Nanobody substitutions against a Rhodoferax metallohydrolase

The target is a D-Ala-D-Ala carboxypeptidase family metallohydrolase from Rhodoferax.

Target sequence: MQLSSHFELNELIVSELAARRGIANDPTPEVIDNLRRLCQSVLEPLRVKLGRPVVITSGYRCAALNSAVGGSPTSHHVLGRAADVLVPGLAPLLVCQTAQQMKLPCVQIIHEFGRWAHLSVGQPGTVPELLTASLAAGKTVYTRGLCHV

Starting nanobody, numbered sequentially along the chain: QVQLQESGGGLVQAGGSLRLSCAASGGIFSIIAVGWFRQAPGKEREFVAASVWSSGSTYYADSVRGRFTISRDNAKNTVYLEMNSLKPEDTAVYYCAALTYGGGDLLVAEDYGFWGQGTQVTVSS

All structures and binding outcomes here are computed predictions, and none comes from an experiment.

Step 1. The starting binder has no reliable pose, so its Phe29 (CDR1), Val52 (CDR2) and Gly102 (CDR3) have no known partners. How do F29Y, V52I and G102A change predicted affinity? Prediction: They probably lower it. The variant also fails to settle on the target, leaving no contacts to explain the difference. The starting design remains the current lead.

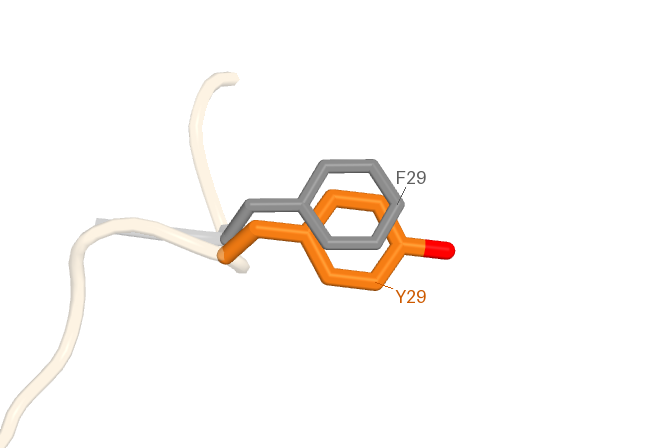
F29Y, with the old binder laid onto the new pose and no target residue near enough to draw; close-ups show old side chains gray, new ones orange and target residues blue. These views use one predicted model apiece and draw its polar contacts as dashes; some don't hold up in repeat predictions, and the text doesn't count them.

Step 2. The binder's Ser30 (CDR1) likewise has no defined partner. True or false: S30I strengthens predicted binding. Prediction: True, binding improves greatly, and S30I is kept. A credible pose appears, with Ile30 grazing the target's Thr57 and Trp116. Such light contact hardly explains the gain, though a nonpolar side chain may help seat CDR1 on this patch.

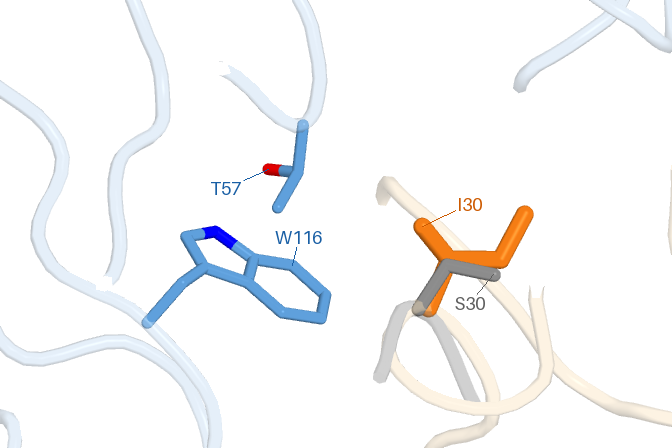
S30I with the target's Thr57 and Trp116.

Step 3. The binder's Ile28 (CDR1) hydrogen-bonds through its backbone to the target's Arg115, and its Gly104 (CDR3) bonds to the target's Thr140. Claim: the I28T, G104S variant and the current lead bind about equally. True or false? Prediction: False; the variant binds worse and is dropped. Thr28 has no lasting contact, Ser104 only brushes target residues 138–140, and the binder's Leu106 leaves the target's Leu135. Losing anchors in both loops may be the cost.

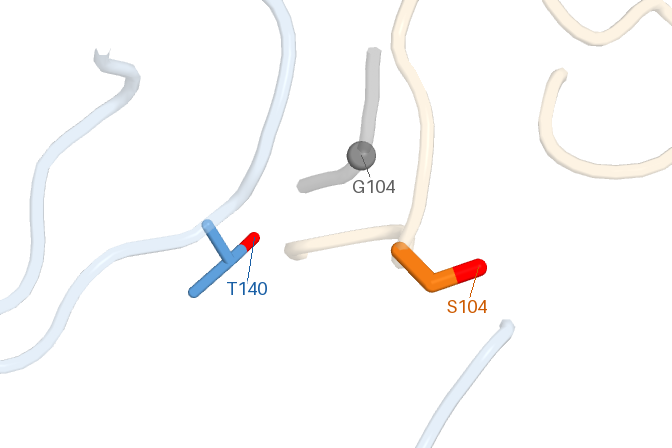
G104S with the target's Thr140.

Step 4. The binder's Phe29 rests on the target's Thr57 and Leu86, Ile31 (CDR1) bonds through its backbone to Arg115, and Ser54 (CDR2) bonds to Phe113's backbone and lies against Gly114. Assume F29V, I31F and S54I are introduced. Is binding predicted to drop? Prediction: Yes, and the current lead stands. Val29 merely grazes the target's Glu16, perhaps being too short to replace the ring. Phe31 keeps its bond, while Ile54 touches the target's Gly114 and Arg115 but lacks serine's hydrogen-bonding hydroxyl.

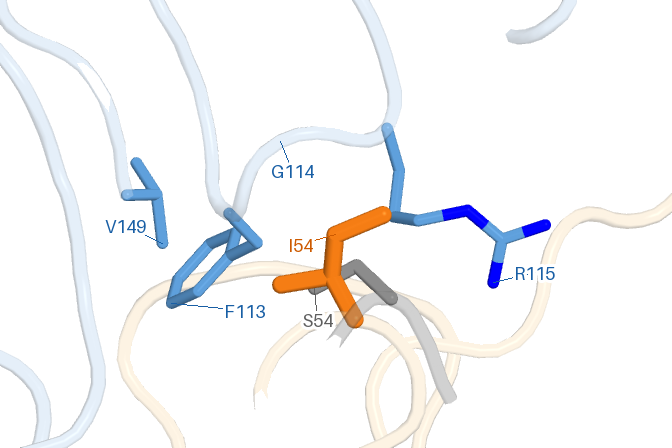
S54I with the target's Phe113, Gly114, Arg115 and Val149.

Step 5. The binder's Ile28 and Gly104 bond to the target's Arg115 and Thr140, while its Leu107 (CDR3) has no regular partner. Would you expect I28T, G104S and L107K to loosen the binder's hold? Prediction: No, they tighten it, and all three are kept. Thr28 and Ser104 now retain backbone bonds, and the binder's Gly103 and Tyr101 gain contacts with Thr140 and Trp116 respectively. Only L107K distinguishes this from step 3, yet Lys107 makes no steady contact, so its effect is presumably indirect.

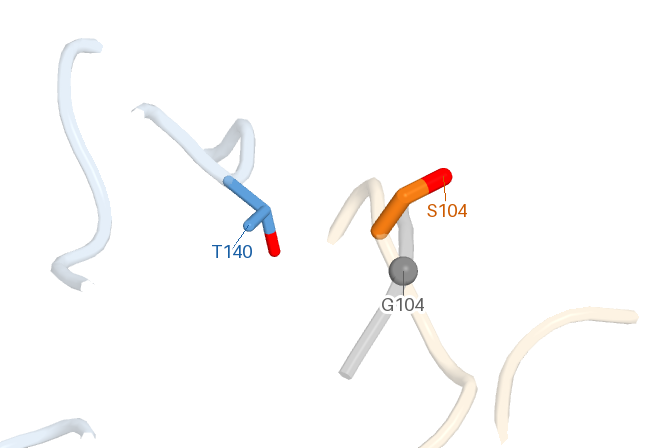
G104S with the target's Thr140.

Step 6. The binder's Ser55 (CDR2) skims the target's Val149, and its Phe114 (CDR3) skims Arg20. How do S55G and F114Y change predicted affinity? Prediction: They probably raise it, and both carry forward. Their own contacts stay faint, but the binder's Tyr59 gains a hydrogen bond to the target's Gly138 backbone, and Gln1 meets the target's Glu16. A small adjustment of the pose may be responsible; neither substitution can be singled out.

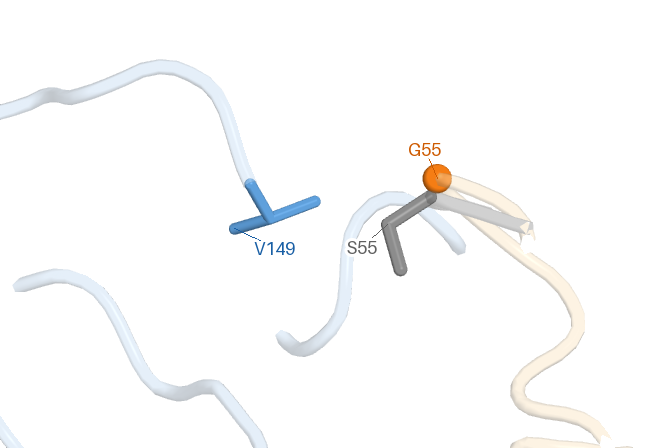
S55G with the target's Val149.

Step 7. The binder's Ser57 (CDR2) makes no lasting target contact. True or false: S57R strengthens predicted binding. Prediction: False; binding is essentially unchanged, and the current lead stays. Arg57 hydrogen-bonds to the target's Leu135 backbone, but the binder's Ser54 loses its bonds to the target's Phe113 and Gly114. Gain and loss may cancel.

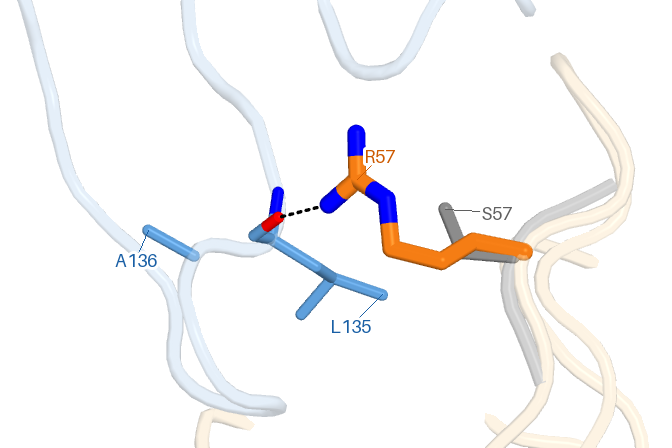
S57R with the target's Leu135 and Ala136.

Step 8. The binder's Ser54 bonds to the target's Phe113 and Gly114, Asp105 (CDR3) lies against Lys139, and Tyr114 grazes Arg20. Claim: the S54T, D105E, Y114Q variant and the current lead bind about equally. True or false? Prediction: False; the variant binds far worse and is discarded. Thr54 touches the target's Val149 but loses the Gly114 bond, and the binder's Tyr59 loses its Gly138 bond. Glu105 and Gln114 keep their predecessors' contacts. These modest shifts do not fully explain the drop.

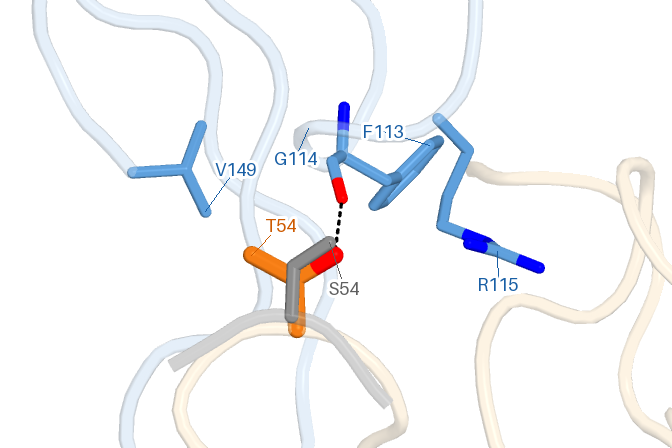
S54T with the target's Phe113, Gly114, Arg115 and Val149.

Step 9. The binder's Ile30 lightly touches the target's Trp116, and Ser104 pairs backbones with the target's Thr140. Assume I30V and S104D are introduced. Is binding predicted to drop? Prediction: Yes, so neither is kept. Both contacts survive, and Asp104 also leans on Thr140. The contacts offer no explanation, though less nonpolar bulk or the added negative charge could matter.

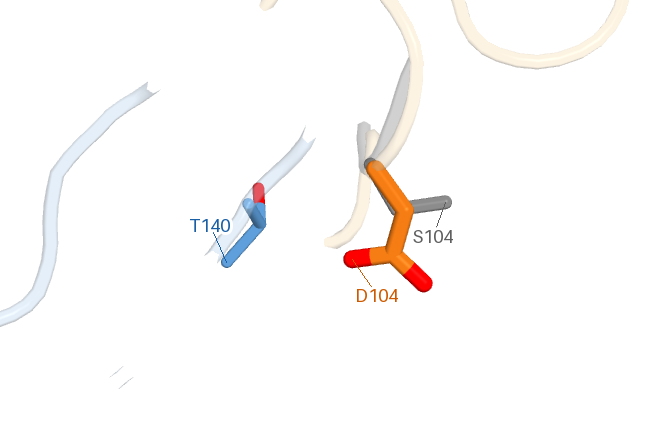
S104D with the target's Thr140.

Step 10. In CDR3, the binder's Leu99 sits against the target's Leu135, and Leu106 pairs backbones with the target's Gly138. Would you expect L99Y and L106P to loosen the hold? Prediction: Yes, it loosens drastically, and the variant is rejected. No dependable pose remains. Proline lacks a backbone NH and may break the Gly138 pairing, although tyrosine's hydroxyl could also be unwelcome beside Leu135.

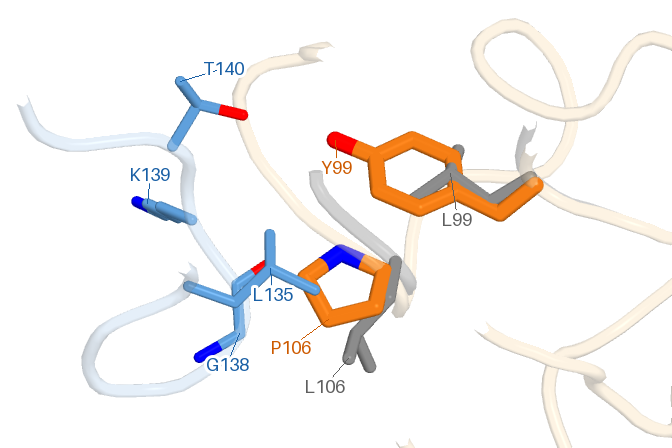
L106P and L99Y, laid onto the earlier design's pose, with the target's Leu135, Gly138, Lys139 and Thr140.

Step 11. The binder's Tyr101 (CDR3) nestles against the target's Val69, Gly71 and Trp116, Gly102 brushes Val69 and Gly70, and Tyr114 brushes Arg20. How do Y101W, G102R and Y114K change predicted affinity? Prediction: They probably lower it sharply, and none is kept. Arg102 and Lys114 form salt bridges with the target's Glu112 and Glu16, but Lys114 also nears the like-charged Arg20. Trp101 trades Gly71 and Trp116 for the target's Leu17, and the binder's Leu99 leaves Leu135. Disturbed packing and repulsion may outweigh the salt bridges.

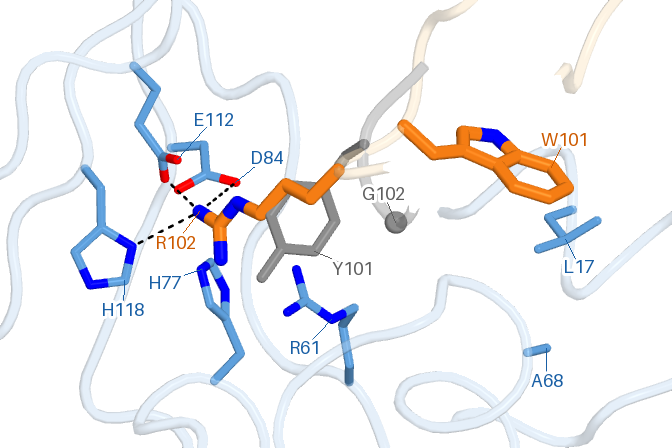
Y101W and G102R with target residues including Leu17, Arg61, Asp84 and Glu112.

Step 12. The binder's Thr28 bonds to the target's Arg115, Gly102 skims Val69 and Gly70, and Leu106 pairs with Gly138. True or false: T28W, G102H and L106T strengthen predicted binding. Prediction: False; binding weakens, and the current lead holds. Trp28 keeps its backbone bond, His102 bonds to the target's Glu112, and Thr106 adds a bond to Gly138. However, the binder's Tyr101 again loses Gly71 and Trp116, and Leu99 loses Leu135. A bulky residue 102 may push CDR3 out of place.

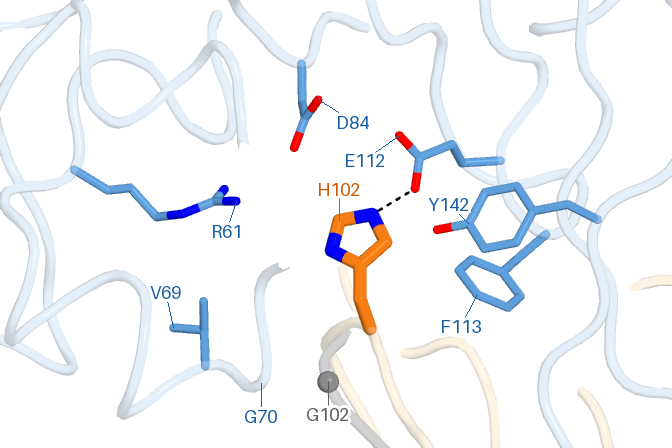
G102H with target residues including Val69, Gly70, Glu112 and Phe113.

Step 13. The binder's Leu99 contacts the target's Leu135, while its Ser57 and Thr100 (CDR3) have no steady partners. Claim: the S57R, L99F, T100V variant and the current lead bind about equally. True or false? Prediction: False; the variant binds better and becomes the current lead. The binder's Phe99 and Leu106 now both meet Leu135, though Ser54 loses its hydrogen bonds and neither Arg57 nor Val100 holds a contact. Since S57R alone is neutral, the CDR3 pair may be responsible, perhaps through fuller packing around Leu135.

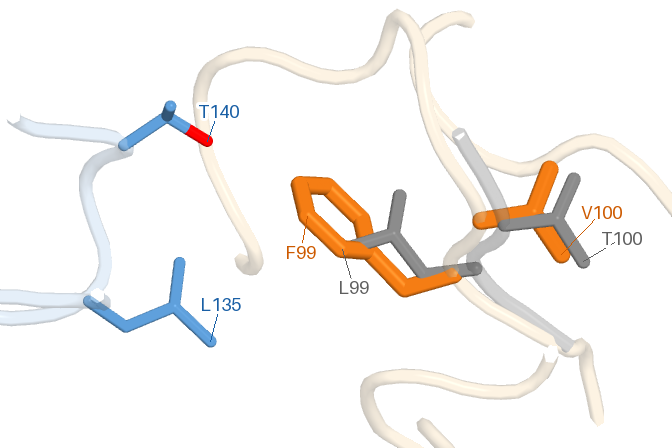
L99F and T100V with the target's Leu135 and Thr140.

Step 14. The binder's Tyr59 (CDR2) covers the target's Ala137 and Gly138, and Gly103 (CDR3) bonds through its backbone to Thr140. Assume Y59G and G103S are introduced. Is binding predicted to drop? Prediction: Yes, steeply, and both are dropped. Gly59 loses touch with the target. Ser103 keeps its bond, but neighboring Ser104 no longer pairs with Thr140. Removing the ring and restricting the loop could both contribute.

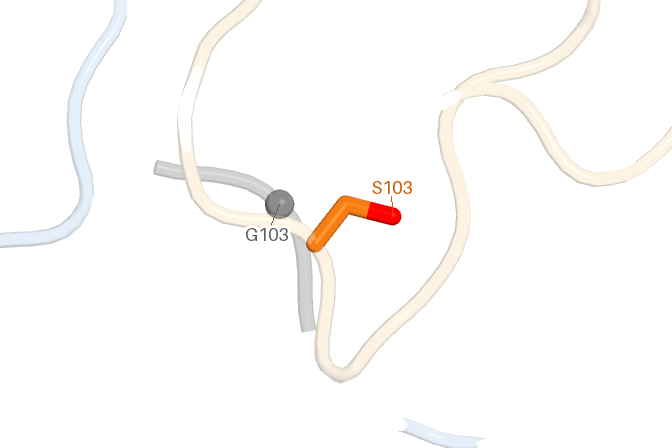
G103S, with no target residue near enough to draw.

Step 15. The binder's Ile32 (CDR1) presses against the target's Phe113 and Trp116. Would you expect I32Q to loosen the hold? Prediction: Yes, severely, so Ile32 stays. This single substitution leaves no trustworthy pose. A polar amide is probably a poor substitute for hydrocarbon against two aromatic rings.

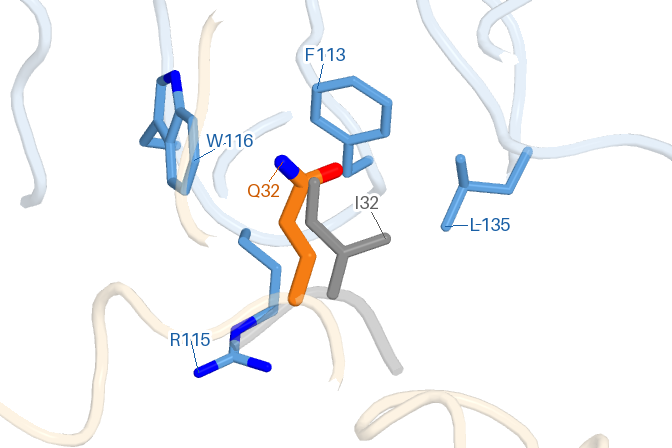
I32Q with the target's Phe113, Arg115, Trp116 and Leu135.

Step 16. The binder's Val52 touches the target's Leu135, and Tyr101 touches Val69, Gly71 and Trp116. How do V52I and Y101F change predicted affinity? Prediction: They probably leave it about unchanged, and neither is adopted. Ile52 and Phe101 keep the same partners, suggesting that the ring at 101 matters more than its hydroxyl.

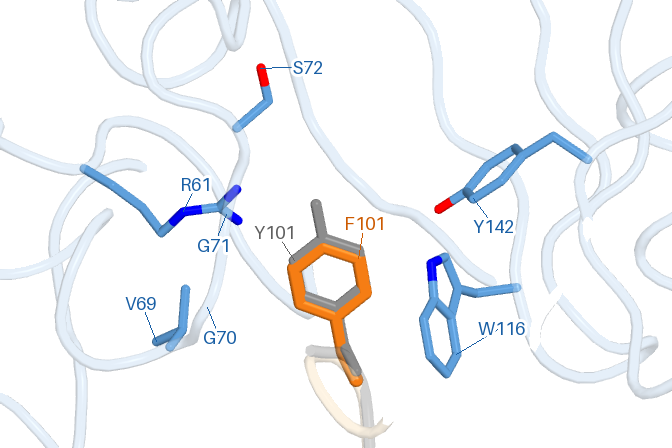
Y101F with target residues including Val69, Gly71 and Trp116.

The best design comes from step 13 and carries I28T, S30I, S55G, S57R, L99F, T100V, G104S, L107K and F114Y. It has a confidently modelled interface and is predicted to bind far better than the start.

Final sequence: QVQLQESGGGLVQAGGSLRLSCAASGGTFIIIAVGWFRQAPGKEREFVAASVWSGGRTYYADSVRGRFTISRDNAKNTVYLEMNSLKPEDTAVYYCAAFVYGGSDLKVAEDYGYWGQGTQVTVSS

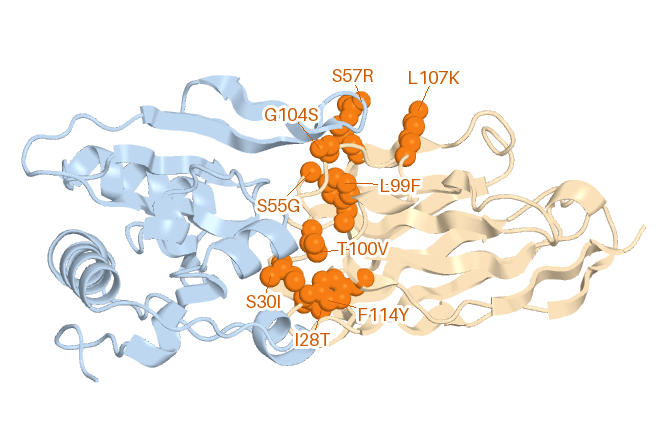
The final complex, with the target pale blue, the binder pale orange and side chains that differ from the start as orange spheres.

What does this target want from a binder? The predictions favor nonpolar packing supported by backbone hydrogen bonds. The clearest evidence is for isoleucine at binder positions 30 and 32, the latter against the target's Phe113 and Trp116. The binder's Val52, Phe99 and Leu106 gather around the target's Leu135. Aromatic rings suit binder positions 29 (on Thr57 and Leu86), 53 (on Arg115), 59 (on Ala137 and Gly138) and 101 (on Val69, Gly71 and Trp116). The backbones of binder residues 28 and 31 hold the target's Arg115, those of 103 and 104 hold Thr140, and that of 106 holds Gly138. Lys107 appears to help indirectly.

The predictions disfavor polar glutamine at binder position 32. Less certainly, because these come with other substitutions, they disfavor proline at 106, bulk at 102, larger replacements for Ser54, and loss of the rings at 29, 59 or 114. New salt bridges and hydrogen bonds bring no predicted gain in the variants where CDR3 packing is disturbed.